# A nanobody against a DUF2283 protein, residue by residue

The starting design is a nanobody (VHH) modelled against a DUF2283 domain-containing protein from unclassified Planctomycetota, lying along one of the target's strands. All structures and binding effects described here come from computation, and none has been measured.

Target sequence: MDKTLKEIYELVSHFIKLPETKMWIDYDKEADVLYINFKRPQKATDSEMLDNGVLLRYKNDELVGITILEASKR

Starting nanobody: QVQLVESGGGVVQTGDSLMLSCTVSGHIPNIAALGWFRQTPRKQREFVAAITVSDGETIYGNSVKGRFTVSRDNAKNMVYLRMNSLKPEDTAVYFCAVFLESRNPYLFLLNPGYWGQGTQVTVSS

Predicted complex (target, then binder):
């Protein structure tokens, strides 16, 4: 089985448990930043940085995305 | 010459409030955000809060969210930190910071481009 397909199979059970049914995922490999957006266009008004470099991005109390800094170290 | 000058630090009691202010002078191109970080002896720098210059998005460290408020005065080139419900754990040197634009949104939060000399905040139990 192709390595890409194997990785996707391991993620399926986790994806279907999320409350969001649409998401856009972008990994910037050079910067090691993973973006997960739940809205398009995505624009945050306030954000919370967790101690581990995970940024919860909000628009008017609605979670619109998650930004993971130093993603490979998680 | 770029200068960041903090004021408003001091010694207060648990539960008190303080407001820090910072004047940013000199020419700084490509500012993404203004904000604050803090450091205690023997601990790494901790991000506290920032406000973006483009659209005013506020960003808070989880240890201060709900207690601290960051704001800025566009006309006076100043940034503020209102600190409510202070705890002994908030004791630190607080540094005003300028965060510079980077290719990746939010990556700038890891490393400020400029910071001041700092102002001491001490919270007694």
């Amino acid at each position: 089985m192709d390595k890409t397909l194997k990785e996707i199979y391991e993620l399926v059970s986790h994806f279907i448990k999320l409350p969001e049914t649409k998401m856009w995922i972008d990994y910037d490999k050079e910067a090691d930043v993973l973006y997960i957006n739940f809205k398009r266009p995505q624009k945050a008004t306030d954000s919370e940085m967790l101690d581990n470099g995970v940024l919860l991005r909000y628009k008017n109390d609605e979670l619109v995305g998650i930004t993971i800094l130093e993603a490979s170290k998680r | 010459q770029v200068q960041l000058v903090e004021s408003g630090g001091g010694v207060v009691q648990t539960g008190d409030s303080l407001m820090l202010s910072c004047t940013v002078s000199g020419h700084i191109p490509n500012i993404a955000a203004l904000g604050w970080f803090r450091q205690t002896p023997r601990k790494q720098r901790e991000f506290v809060a920032a406000i973006t210059v483009s659209d005013g998005e506020t960003i808070y460290g989880n240890s201060v969210k709900g207690r601290f408020t960051v704001s800025r005065d566009n006309a006076k080139n100043m940034v503020y930190l209102r600190m409510n419900s202070l705890k002994p754990e908030d004791t630190a040197v607080y540094f005003c910071a300028v965060f510079l634009e980077s290719r990746n949104p939010y990556l700038f939060l890891l490393n400020p481009g400029y910071w001041g000399q700092g102002t001491q905040v001490t919270v007694s139990s």

Residues are numbered sequentially along each chain, without an antibody numbering scheme.

Binder Thr58 in CDR2, with Tyr60 and Asn62 in the adjoining framework, pairs backbone to backbone with the target strand carrying Thr45, Ser47 and Met49. Binder Phe47 rests on target Met49, and binder Lys65 forms a salt bridge with target Glu48. From CDR3, Arg103 pairs with target Asp28 and Glu30, while Asn104, Tyr106, Leu109 and Leu110 supply further contacts.

Each step alters the working design, meaning the best design so far.

## CDR3 and its CDR2 neighbors

Step 1 changes binder Leu110 to Lys and is disfavored by the calculation. This CDR3 leucine lies against target Leu69 and Glu70, and the variant has no reliable pose. Lysine could in principle pair with the glutamate, but that possibility does not seem to replace the leucine's packing. Leu110 stays.

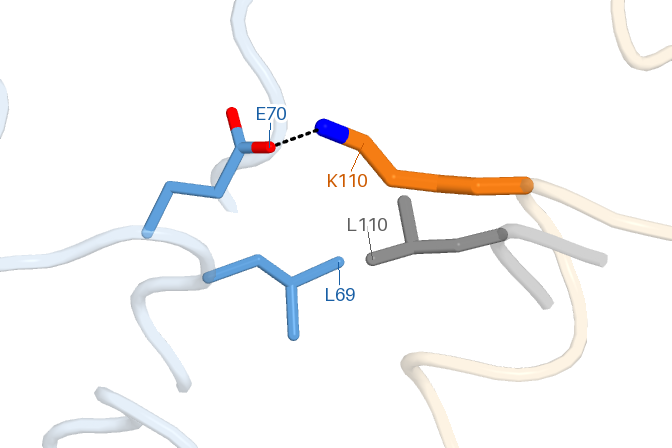
Leu110 to Lys beside target Leu69 and Glu70, with the old side chain in gray, the new one in orange and target residues in blue. Dashes in these pictures mark polar contacts in a single prediction; some don't hold up in repeat predictions, and the text doesn't count them.

Step 2 combines Tyr106 to Phe with Leu107 to Asp, a pair the calculation disfavors. In the working design, Tyr106 sits on target Leu55, Arg57 and Thr67, while Leu107 only grazes target Ala31, Val33 and Leu69. The variant cannot be placed with confidence and is dropped. Losing the hydroxyl or bringing a charge near nonpolar residues could each be responsible.

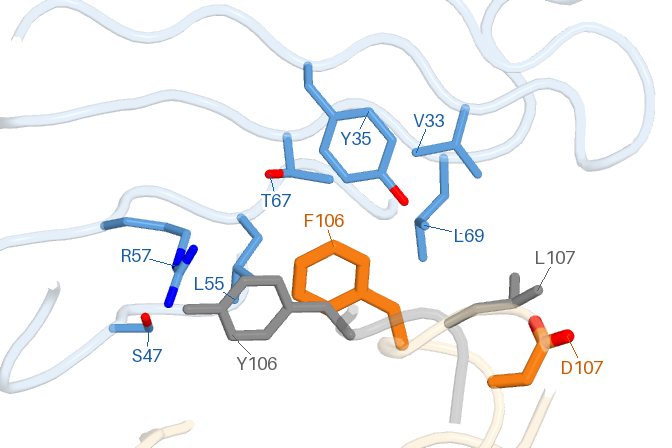
Tyr106 to Phe and Leu107 to Asp, with target residues including Val33, Leu55, Arg57, Thr67 and Leu69.

In step 3, Glu57 to Leu with Leu110 to Met is disfavored and set aside. Binder Glu57, in CDR2, touches target Ala44, Thr45 and Asp46 and hydrogen-bonds to Ser47. A leucine side chain cannot form hydrogen bonds, and methionine offers target Leu69 a more flexible partner. No dependable pose emerges, and the effects cannot be separated.

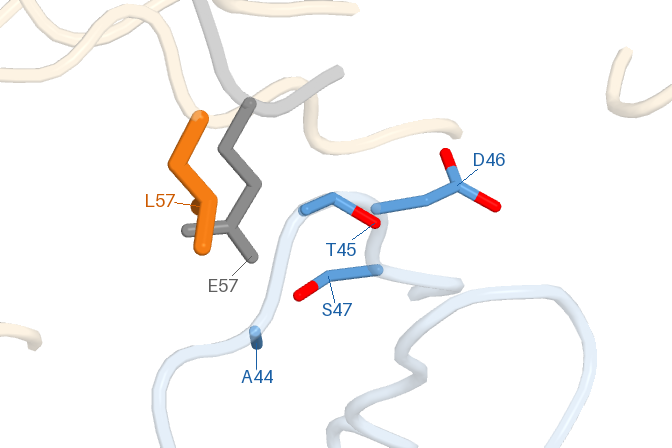
Glu57 to Leu beside target Ala44, Thr45, Asp46 and Ser47.

Step 4, Tyr106 to His, is neither favored nor disfavored. Histidine keeps the packing on target Leu55, Arg57 and Thr67 and adds a hydrogen bond to that arginine. Elsewhere, binder Glu57 gains a salt bridge to target Arg57, binder Asn104 and Leu109 reach target Val33 and Leu55 respectively, and binder Asp55 leaves target Lys43. Another flat ring apparently serves about as well, but without a net gain the tyrosine stays.

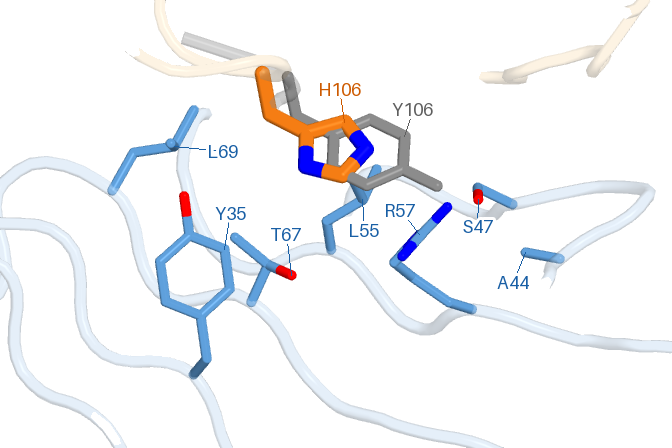
Tyr106 to His, with target residues including Leu55, Arg57 and Thr67.

The calculation strongly disfavors step 5, Tyr106 to Lys. With the ring gone from target Leu55, Arg57 and Thr67, the model finds no convincing placement. A flexible chain probably covers this patch poorly, and its positive charge may repel the arginine. The working design is unchanged.

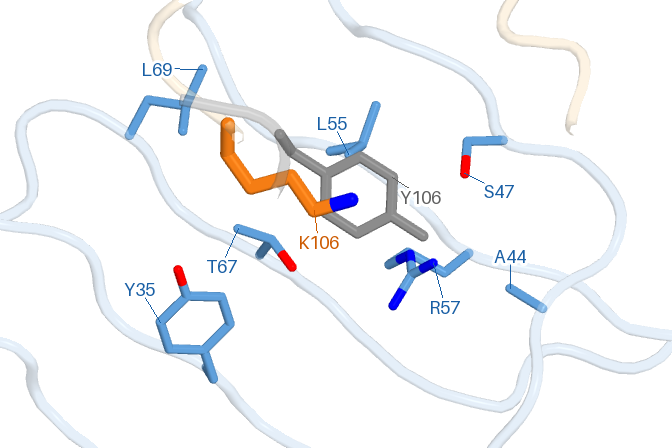
Tyr106 to Lys amid target residues including Tyr35, Leu55, Arg57 and Thr67.

Step 6 takes Leu110 to Phe and is disfavored, so leucine remains. Phenylalanine offers target Leu69 and Glu70 another nonpolar side chain, yet the pose becomes uncertain. Together with the lysine result, this suggests that size and shape matter here as well as hydrophobicity.

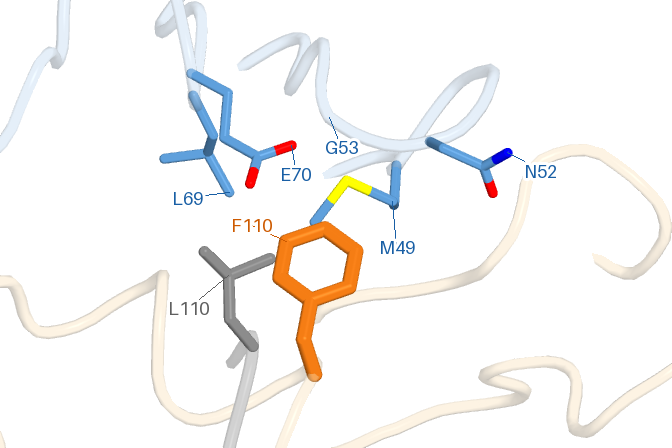
Leu110 to Phe, with target Met49, Asn52, Gly53, Leu69 and Glu70.

Gly56 to Thr and Tyr106 to Ser make up step 7, which is strongly disfavored and discarded. Gly56, in CDR2, only brushes target Thr45, and the variant has no trustworthy pose. Serine is probably too small to cover the tyrosine's patch, although replacing a glycine may also strain CDR2.

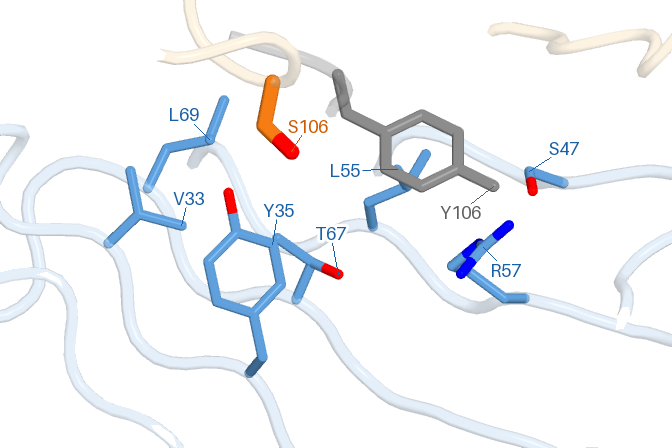
Tyr106 to Ser, with target residues including Leu55, Arg57 and Thr67.

## Along the paired strand

Step 8 joins Ile59 to Ser with Leu107 to Ile, and the calculation disfavors it heavily. Binder Ile59 leans on target Ser47 from the middle of the paired segment. Serine has less packing surface and less preference for strand geometry, while isoleucine reshapes a marginal CDR3 contact. With no reliable pose, either explanation remains open, and neither substitution is kept.

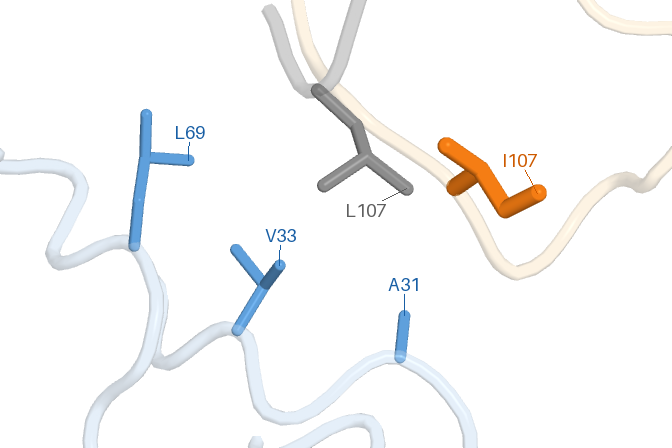
Leu107 to Ile near target Ala31, Val33 and Leu69, with the variant laid onto the earlier design's pose.

Step 9, Ile59 to Leu with Leu109 to Pro, is also strongly disfavored and dropped. The original residues meet target Ser47 and Met49 respectively, and the variant cannot be positioned confidently. Proline may distort CDR3 by restricting its backbone. However, this step and the previous one both remove the beta-branched Ile59, so proline cannot simply take the blame.

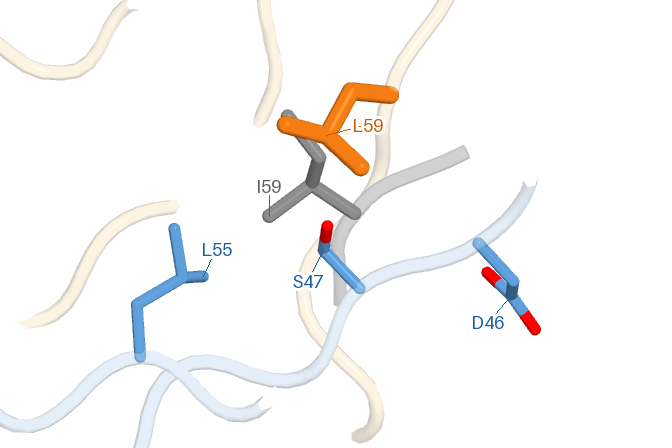
Ile59 to Leu beside target Asp46, Ser47 and Leu55.

Step 10 changes Thr58 to Arg and is favored by the calculation. The backbone hydrogen bonds to target Thr45 and Ser47 persist, and the long, positive side chain adds a salt bridge to target Asp46. Binder Glu57 stops touching that aspartate. The likely benefit is a complementary charge added without disturbing the strand pairing. Arg58 enters the working design.

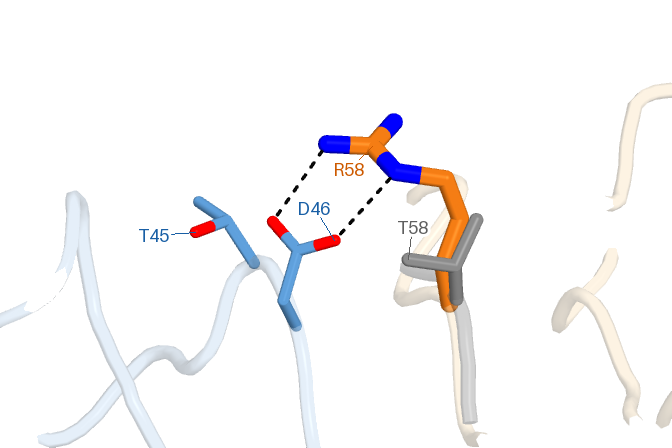
Thr58 to Arg beside target Thr45 and Asp46.

In step 11, Glu57 to Ser is disfavored. The glutamate contacts target Ala44 and hydrogen-bonds to Ser47, whereas serine only rests against target Thr45. Although polar, serine seems too short to preserve the hydrogen bond, and Glu57 is retained.

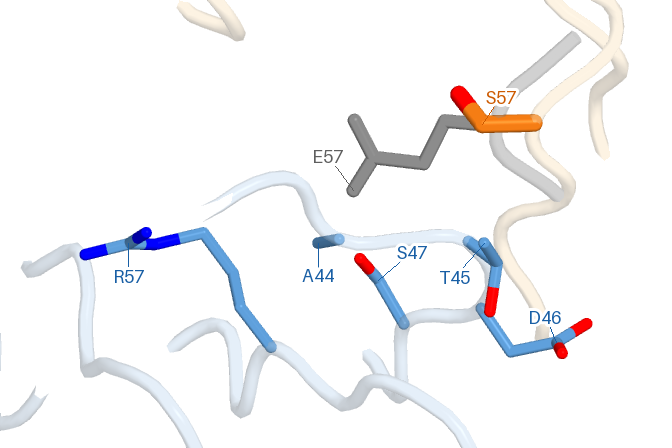
Glu57 to Ser, with target Ala44, Thr45, Asp46, Ser47 and Arg57.

Step 12 pairs Arg58 to Tyr with Leu109 to Ser and is disfavored by a wide margin. Tyrosine cannot form the salt bridge to target Asp46, and serine offers little nonpolar surface to target Met49. Both losses could contribute, but there is no dependable pose to inspect. Arg58 and Leu109 stay.

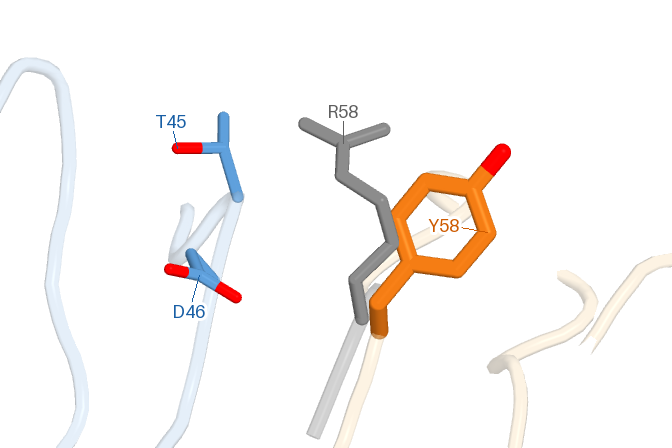
Arg58 to Tyr beside target Thr45 and Asp46.

## The CDR loops and the rim of the interface

The calculation favors step 13, Asn104 to Val, and the valine is carried forward. This CDR3 position gives up hydrogen bonds to target Asp28 and Tyr35 while still packing against Ala31 and Val33. Binder Glu46 also comes near the like-charged target Asp51, so the contacts alone do not explain the gain. Perhaps valine better suits its nonpolar neighbors, and asparagine's hydrogen bonds barely repay the cost of shedding water.

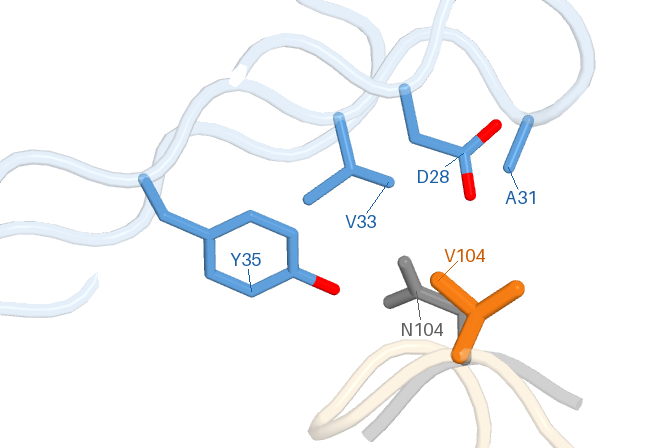
Asn104 to Val, with target Asp28, Ala31, Val33 and Tyr35.

Step 14, Leu109 to Gly, is disfavored. Leucine lies against target Met49, while glycine makes no lasting contact. Binder Pro105 also loses its backbone hydrogen bond to target Tyr35, and binder Glu57 leaves target Thr45. A new salt bridge from Glu57 to target Arg57 and the separation of binder Glu46 from target Asp51 evidently do not compensate. Leu109 stays, and may support the loop's shape as well as its packing.

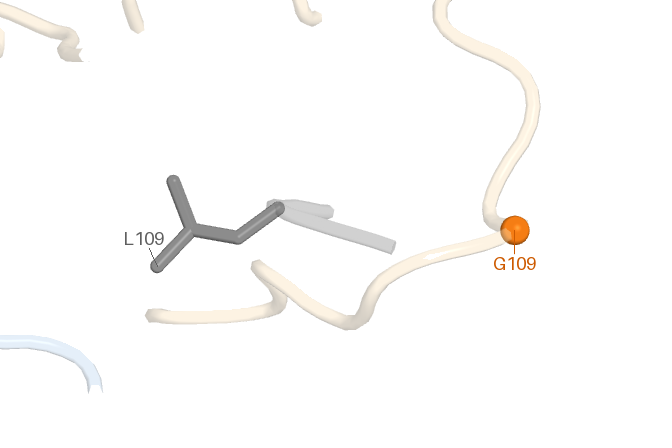
Leu109 to Gly, with the old binder laid onto the new pose and no target residue close enough to draw.

Asp55 to Ala, in step 15, leaves the prediction about the same. The CDR2 aspartate touches target Lys43, and alanine has no persistent partner. That contact appears to contribute little, despite the opposite charges. The working design keeps Asp55.

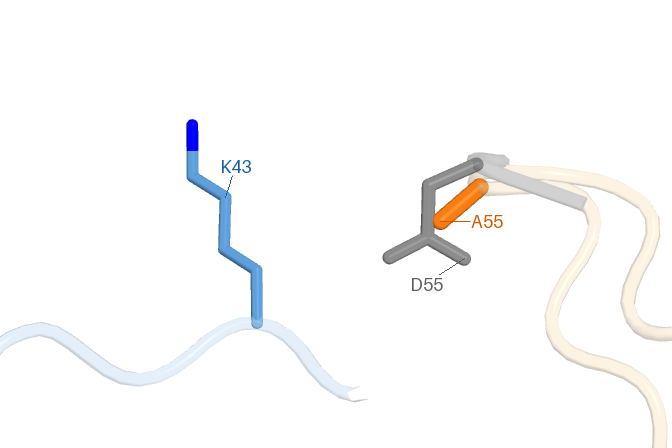
Asp55 to Ala near target Lys43.

Step 16 combines Leu34 to Met in CDR1 with Ser102 to Thr in CDR3, and the calculation favors the pair. Neither position holds a steady target contact before or after, and binder Val104 loses its packing on target Ala31 and Val33. The contacts therefore leave the gain unexplained. An effect on internal packing or loop shape is possible, but neither substitution can be credited alone. Both are adopted.

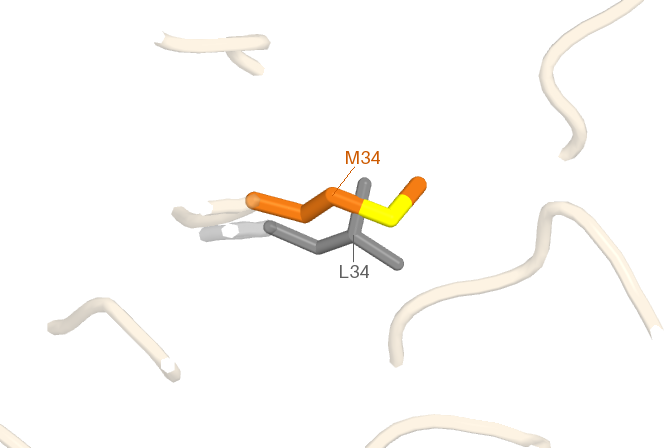
Leu34 to Met, with no target residue close enough to draw.

Step 17 changes Tyr106 to Ile and is strongly disfavored. Isoleucine keeps target Leu55 and Thr67 and reaches Val33, Tyr35 and Leu69, but loses Arg57. Binder Pro105 loses its hydrogen bond and packing with target Tyr35, and binder Leu110 leaves target Glu70. In exchange, binder Glu57 forms a salt bridge with target Arg57, and binder Arg58 and Val104 pack against target Asp46 and Ala31 respectively. A branched side chain seems to seat CDR3 less well than a flat ring, despite the new contacts. Tyr106 stays.

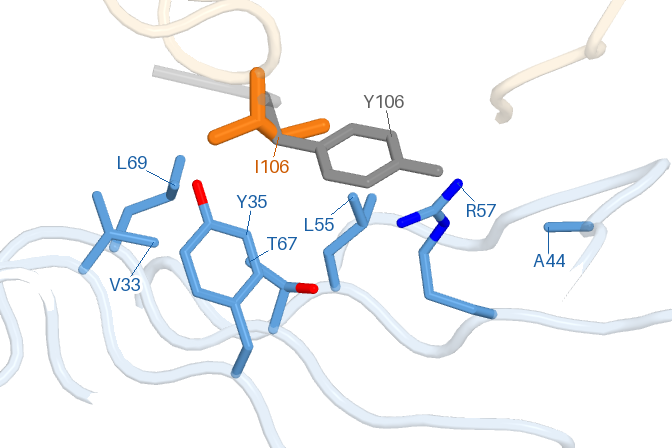
Tyr106 to Ile, with target residues including Val33, Tyr35, Leu55, Arg57, Thr67 and Leu69.

## The whole interface

The best design overall carries Leu34 to Met, Thr58 to Arg, Ser102 to Thr and Asn104 to Val. The calculation strongly favors it over the start and models its interface with confidence.

Final nanobody: QVQLVESGGGVVQTGDSLMLSCTVSGHIPNIAAMGWFRQTPRKQREFVAAITVSDGERIYGNSVKGRFTVSRDNAKNMVYLRMNSLKPEDTAVYFCAVFLETRVPYLFLLNPGYWGQGTQVTVSS

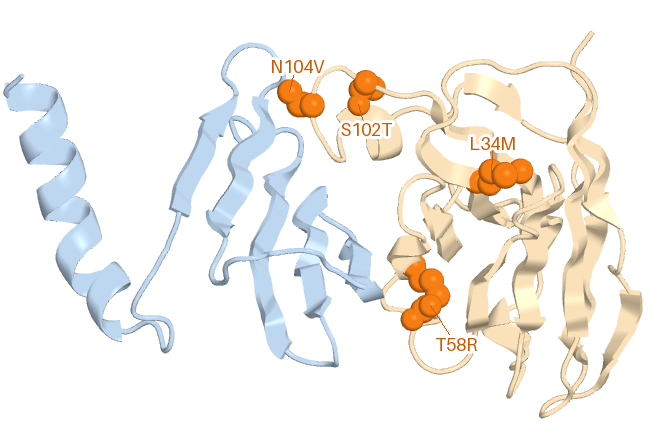
The final complex, with the target in pale blue, the binder in pale orange and the side chains that differ from the start as orange spheres.

Against this target, the predictions favor a binder whose positions 58, 60 and 62 pair their backbone with the strand from target Thr45 to Met49. Positive side chains meet the target's acidic residues: Arg58 at Asp46, Lys65 at Glu48, and Arg103 at Asp28 and Glu30, though only position 58 is varied here. Binder position 57 appears to need a polar side chain long enough to reach target Ser47.

In CDR3, the predictions favor a flat ring at 106, tyrosine or histidine, over target Leu55, Arg57 and Thr67. They also favor leucine at 109 against target Met49, leucine at 110 against target Leu69 and Glu70, and valine over asparagine at 104. Binder Met34 and Thr102 are favored together without steady target contacts.

The substitutions to avoid, by these predictions, are lysine or isoleucine at 106, glycine at 109, and lysine or phenylalanine at 110. Replacing Ile59 also looks risky, although that evidence comes only from paired substitutions.